Student: Which surface of the target, an Hpt domain-containing protein from a Candidatus Aminicenantes bacterium, does this nanobody cover?

The target is: MTQGKKSLEPEVIDLPSVLERIGGDETFLQELLKIYLEEFQSKVSELEKAVANQNFSAIQELGHSLKGSSANLSLLELQRVAYSIEMAGREANLGQSQENLKKIKEAFDRLRTYLADCNWWKSSE

The starting binder is: QVQLQESGGGLVQAGGSLRLSCAASGSSISDDPVGWYRQAPGKQREFVAISIFLFKYYAGSVKGRFTISRDNAKNTVYLQMNSLEPEDTAVYYCNVWKDGVDYWGQGTQVTVSA

The predicted pose of the binder on its target:
């Protein structure tokens, strides 16, 4: 924990695990993460509308989708919060849906902050 | 929870082709990263190919010769290996990353003779 960029690393992204899976190629990882960031912004916008309209079926589906995308890239916090969103939708729990919408935005901000400090990350776009 | 079985290995002459199969049981793997890795005697396991999201990515040593593909109806992933070289000789392993857990097959031997 002596390196500042590693203070949130295990919870934000399990970087050793995802890199090993793709042969250590940070350039390819960057490409995958850029796709995730775009998809996240689109799906969170849909999630905001679903929560505002109390569309719990959509909340469940969007949570499930975000959970899968986050798991594929070892984004542990995002995966955990996305699972909570899925469950809130399944249980038709508006309070938990609203709370977890806030939490997943905060988790996303932590990912973006982490990436901004990574030497291998170029924040084009 | 997921069991993987590789098949399709064997002995082939240099320049030949083989298709490896990785059949999954227990759960669907259609939405999960699936990769191929290989290990030659006395060497560390090395990355060969991965299918993640809708992307396919290959190690430089096999790019253009190997192709990963999926048949989701059969819950199976393939590795088509063309223009095989003696340096491709190894045990080939299938891997699935599902819900935070690595699942591995037992491997299939590929031997490429000069």
């Amino acid at each position: 924990m002596t390196q500042g960029k590693k203070s949130l690393e295990p919870e934000v992204i399990d970087l050793p695990s995802v890199l090993e899976r793709i042969g250590g190629d940070e350039t390819f990882l960057q490409e995958l993460l850029k796709i995730y960031l775009e998809e996240f912004q689109s799906k969170v916008s849909e999630l905001e509308k679903a929560v505002a309209n109390q569309n719990f079926s959509a909340i469940q589906e969007l949570g499930h989708s975000l959970k899968g995308s986050s798991a594929n890239l070892s984004l542990l916090e995002l995966q955990r919060v996305a699972y909570s969103i899925e469950m809130a939708g399944r249980e038709a729990n508006l309070g938990q849906s609203q709370e977890n919408l806030k939490k997943i935005k905060e988790a996303f901000d932590r990912l973006r902050t982490y990436l901004a400090d990574c030497n291998w990350w170029k924040s084009s776009e | 929870q997921v069991q993987l079985q590789e098949s399709g290995g064997g002995l082939v002459q240099a320049g030949g082709s083989l298709r490896l199969s990785c059949a999954a049981s227990g759960s669907s793997i259609s939405d999960d990263p699936v990769g191929w890795y290989r290990q030659a005697p006395g060497k560390q396991r090395e990355f060969v190919a991965i299918s993640i999201f809708l992307f396919k990515y290959y190690a430089g040593s096999v790019k253009g010769r190997f192709t990963i593909s999926r048949d989701n109806a059969k819950n199976t992933v393939y590795l088509q290996m063309n223009s095989l070289e003696p340096e491709d000789t190894a045990v080939y392993y299938c891997n699935v990353w599902k819900d935070g857990v690595d699942y591995w097959g037992q491997g299939t031997q590929v031997t490429v003779s000069a």

Tutor: A mostly helical one, including greasy I22, F28, L32, I35 and L73, and polar R21, D25 and N72. Numbering runs sequentially along each chain, not by an antibody scheme. Every structure and binding effect we discuss is computed, not measured.

Student: Binder K56, in CDR2, makes no lasting target contact. Would K56T bind any differently from the starting design?

Tutor: Yes, more strongly, by prediction. T56 makes no lasting contact either, so contacts don't explain the gain. This variant becomes the reference, the best design so far, on which the next swap is made.

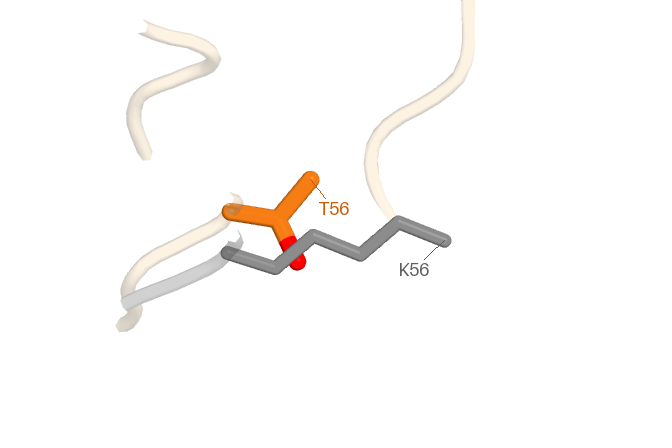
K56T, old side chain gray and new orange; target residues, blue in close-ups, are too distant to appear here. Here and below, any dashes link polar atoms that lie close in one sampled model; the discussion ignores those that don't recur across predictions.

Student: Binder F53, in CDR2, rests against target L32, S69, N72 and L73. What does F53N do to binding?

Tutor: It greatly impairs predicted binding, and the variant cannot be placed reliably on the target. A small polar amide probably cannot replace the ring's broad hydrophobic contact. F53 stays.

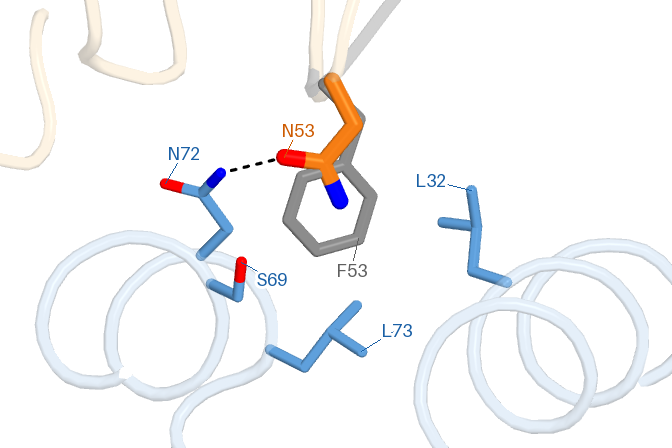
F53N with target L32, S69, N72 and L73.

Student: Binder D31, in CDR1, only grazes target H64 and N72. Would D31Y compromise the hold?

Tutor: Yes, the predicted hold weakens, so D31 stays. Y31 merely brushes target N72. Perhaps bulk is awkward at this edge, though the contacts say little.

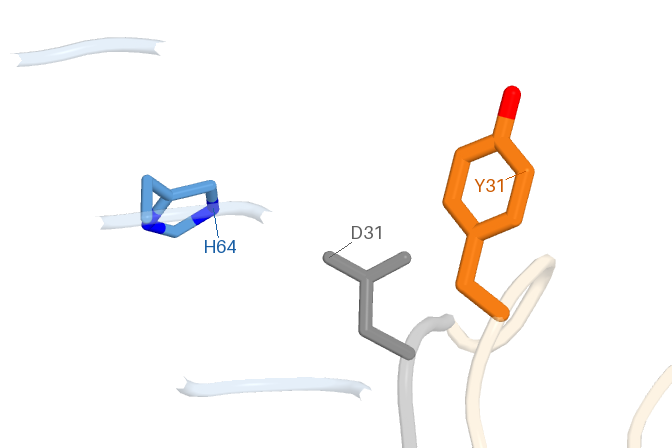
D31Y with target H64.

Student: Binder Y57, in CDR2, lies against target D25 and F28, hydrogen-bonding to D25. Would Y57F make binding worse or better?

Tutor: Neither, in the prediction, so the reference stands. F57 still touches both residues, while binder F55 trades target L32 for E31. The hydroxyl's bond apparently adds little.

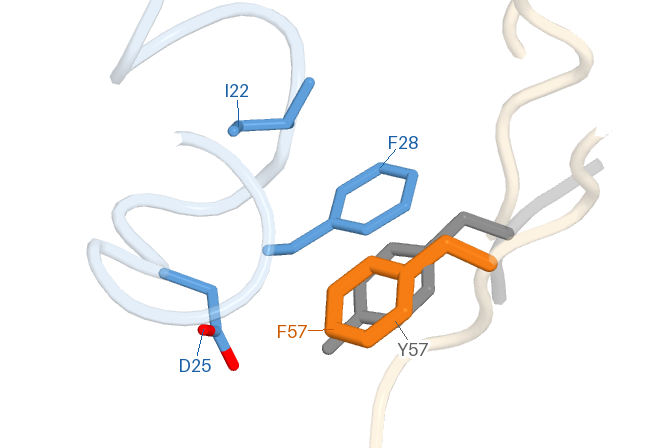
Y57F with target I22, D25 and F28.

Student: Binder I52, in CDR2, nestles among target F28, L32 and N72. What is the net effect of I52Y?

Tutor: A large predicted loss in binding, with no trustworthy placement of the binder. Burying a hydroxyl in this largely oily patch may be costly. I52 stays.

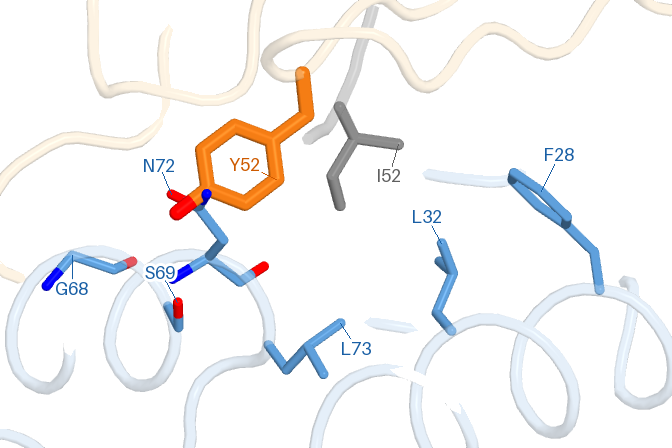
I52Y laid onto the reference's pose, with target F28, L32, G68, S69, N72 and L73.

Student: Binder F55, in CDR2, covers target F28, L32 and I35. Would F55Y bind any differently?

Tutor: No, essentially no differently as modelled, and F55 is kept. Y55 retains target F28 and I35 but not L32, suggesting that either ring serves here.

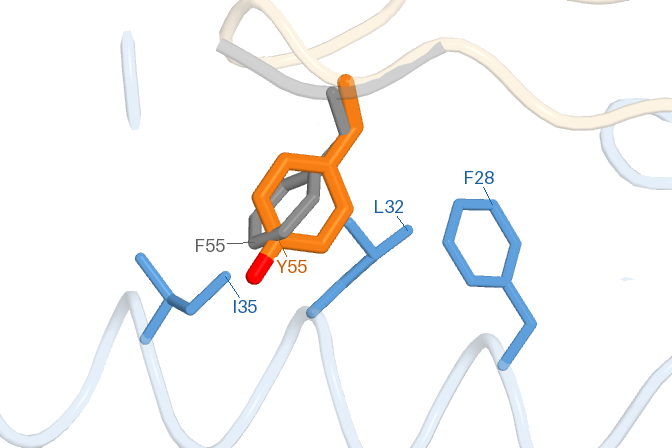
F55Y with target F28, L32 and I35.

Student: Binder N95, in CDR3, has no stable target contact. What does N95Q do?

Tutor: It impairs computed binding, so N95 remains. The longer glutamine just reaches target R21, a contact too faint to explain the loss.

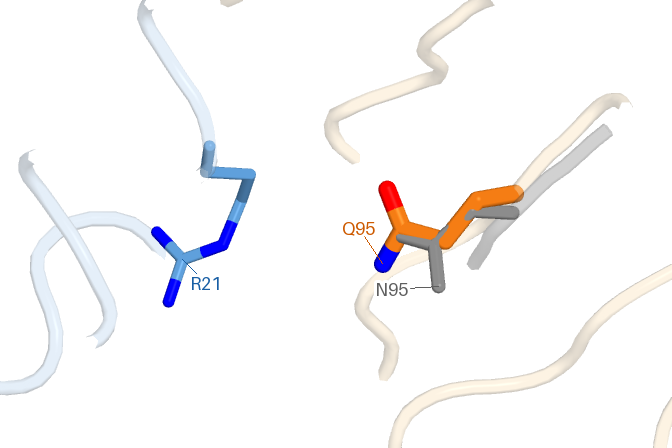
N95Q with target R21.

Student: Binder W97, in CDR3, leans on target R21 and hydrogen-bonds to the backbone of A71. Would W97L compromise the hold?

Tutor: Unlikely; the predicted hold tightens greatly, making K56T/W97L the reference. L97 gives up the hydrogen bond but touches both target R21 and N72. Leucine may fit between them more comfortably in this particular design.

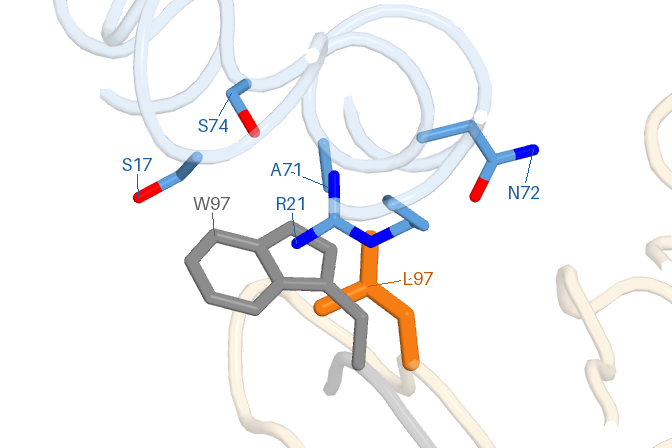
W97L with target S17, R21, A71, N72 and S74.

Student: Binder Y57 still bonds to target D25 and lies against D25 and F28. Would Y57N be worse or better?

Tutor: Better, by prediction, so K56T/Y57N/W97L is now the reference. N57 keeps the D25 bond and F28 contact and adds a hydrogen bond to the backbone of target I22. Binder F47 also gains target R21. The short amide seems well placed to reach both polar partners.

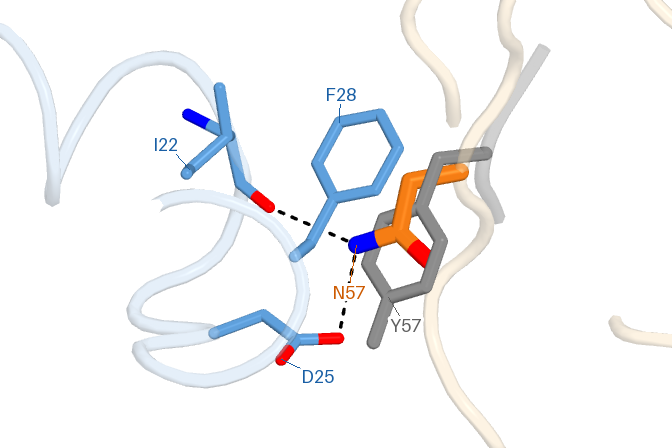
Y57N with target I22, D25 and F28.

Student: Back at binder I52, against target F28, L32 and N72, what is the net effect of I52S?

Tutor: A large loss in predicted binding, and no dependable bound arrangement. Small, polar serine probably leaves the hydrophobic patch unfilled. The reference keeps I52.

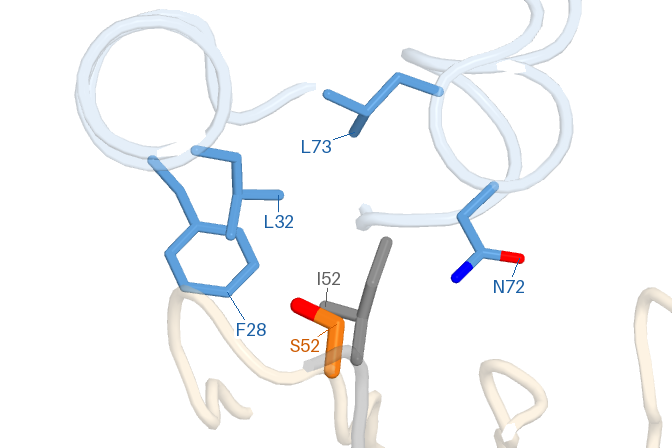
I52S laid onto the reference's pose, with target F28, L32, N72 and L73.

Student: Binder D31 now just skims target N72. Would D31G bind any differently?

Tutor: No, predicted binding is about the same, and the reference stands. G31 skims N72 too, so the acidic side chain appears dispensable.

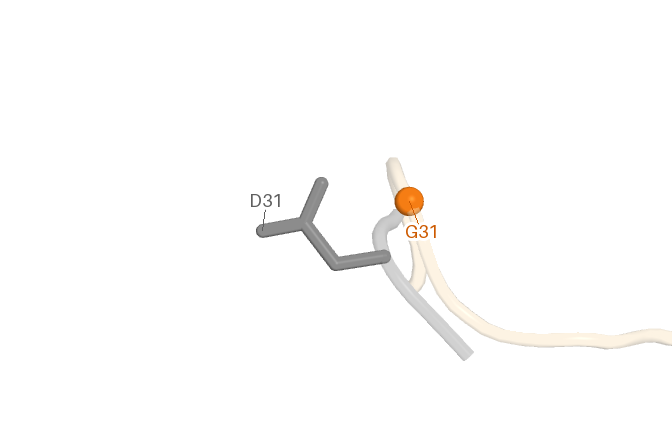
D31G, with no target residue near enough to draw.

Student: Binder N57 hydrogen-bonds to target D25 and the I22 backbone, and touches F28. What does N57L do?

Tutor: It severely impairs modelled binding, so N57 stays. L57 touches the same residues without the hydrogen bonds, and binder F47 loses target R21. Leucine is similar in size, so asparagine's advantage probably lies in its polar bonds. The earlier phenylalanine may have compensated with its broad ring.

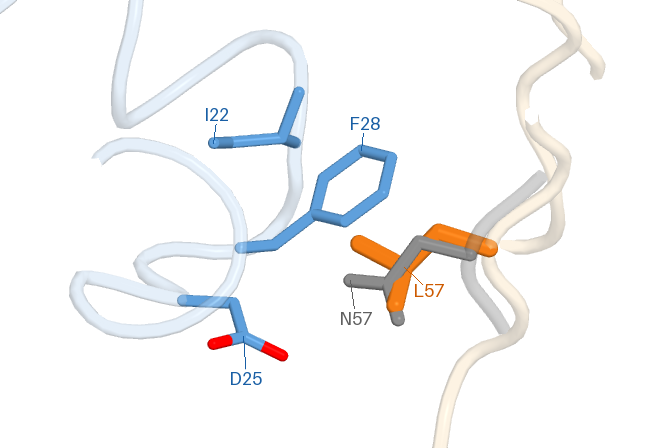
N57L with target I22, D25 and F28.

Student: Binder P33, in CDR1, sits against target N72. Would P33L compromise the hold?

Tutor: Yes, the predicted hold is far weaker, and P33 stays. L33 touches target R21 and N72, and its backbone hydrogen-bonds to N72. However, binder F47 loses target R21 and binder F53 loses target N72, so the larger residue may displace its neighbours.

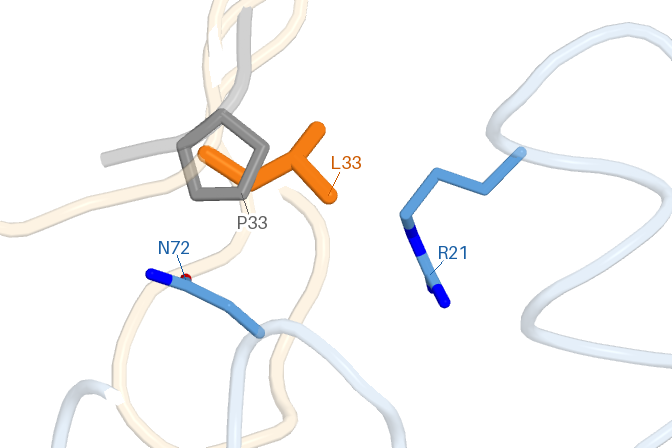
P33L with target R21 and N72.

Student: Would replacing that same proline beside target N72 with arginine, P33R, be worse or better?

Tutor: Worse, as computed, so the reference stands. R33 hydrogen-bonds with target N72 but presses against R21, bringing positive charges together. Binder W104 gains target R21, while binder L97 loses both R21 and N72. As with leucine, giving up proline's compact, rigid ring may be the problem.

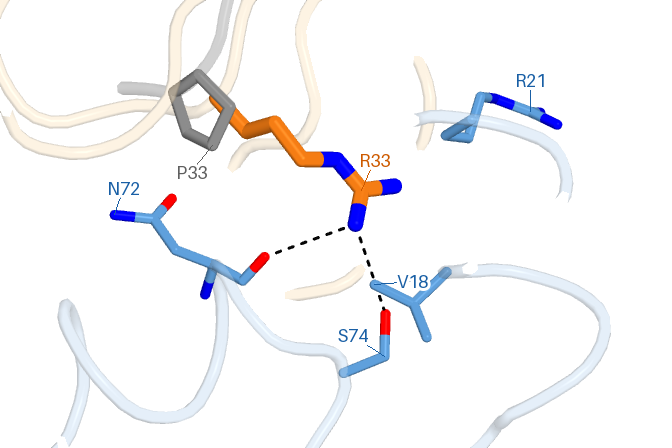
P33R with target V18, R21, N72 and S74.

Student: Binder L97 touches target R21 and N72. What is the net effect of going back with L97W?

Tutor: Essentially none is predicted, so L97 stays. W97 touches target R21 and regains the A71 backbone bond. Target R21 picks up binder P33 but loses binder F47, I50 and a salt bridge with D102. Leucine's earlier large advantage may depend on context, since binder position 57 has changed, but the contacts don't settle this.

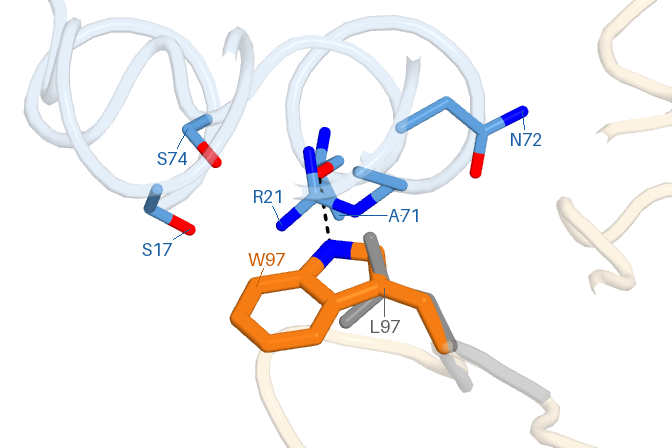
L97W with target S17, R21, A71, N72 and S74.

Student: Binder I52 still meets target F28, L32 and N72. Would I52F bind any differently?

Tutor: No, expected binding is much the same, and I52 is retained. F52 keeps those contacts and adds target L73. Binder I50, F53 and N57 gain packing against target F28, I35 and D25 respectively, while F53 loses target S69 and N72, and binder F47 loses R21. These shifts may cancel. Since a ring fits, tyrosine's trouble was probably its hydroxyl.

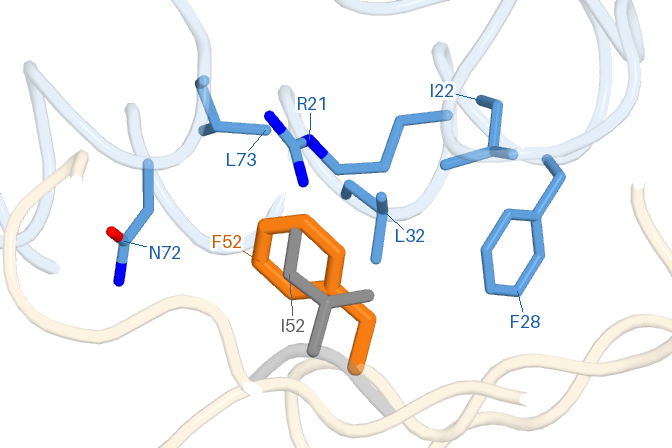
I52F with target R21, I22, F28, L32, N72 and L73.

Student: Which design is best overall?

Tutor: K56T/Y57N/W97L, predicted to bind far better than the start, with a confidently modelled interface.

Its sequence is: QVQLQESGGGLVQAGGSLRLSCAASGSSISDDPVGWYRQAPGKQREFVAISIFLFTNYAGSVKGRFTISRDNAKNTVYLQMNSLEPEDTAVYYCNVLKDGVDYWGQGTQVTVSA

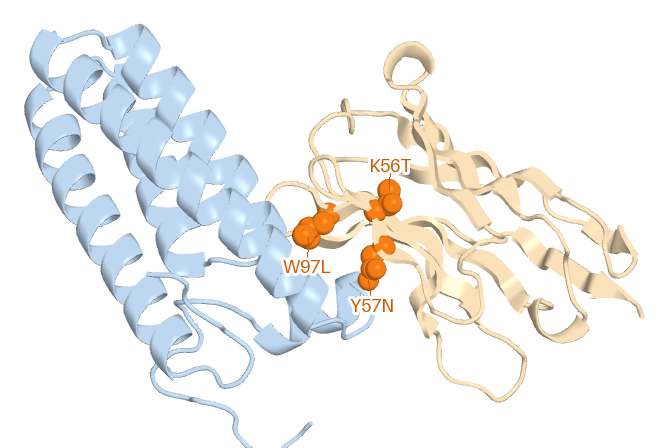
The final complex, target pale blue and binder pale orange, with the K56T/Y57N/W97L side chains as orange spheres.

Student: So what does this target want from a binder?

Tutor: The predictions favor a hydrophobic CDR2 over target F28, L32, I35 and L73: isoleucine or phenylalanine at binder position 52, phenylalanine at 53, and phenylalanine or tyrosine at 55. Beside that patch they favor asparagine at 57, bonding to target D25 and the I22 backbone, and, for unclear reasons, threonine over lysine at 56.

Target R21 is surrounded by binder framework residues Y37 and F47, along with I50, L97 and D102. Of these only position 97 is varied, and leucine matches or beats tryptophan there. The predictions also favor keeping binder P33 against target N72. They argue against tyrosine or serine at binder position 52, asparagine at 53, leucine at 57, and the larger side chains tried at 31, 33 and 95, even where those add contacts.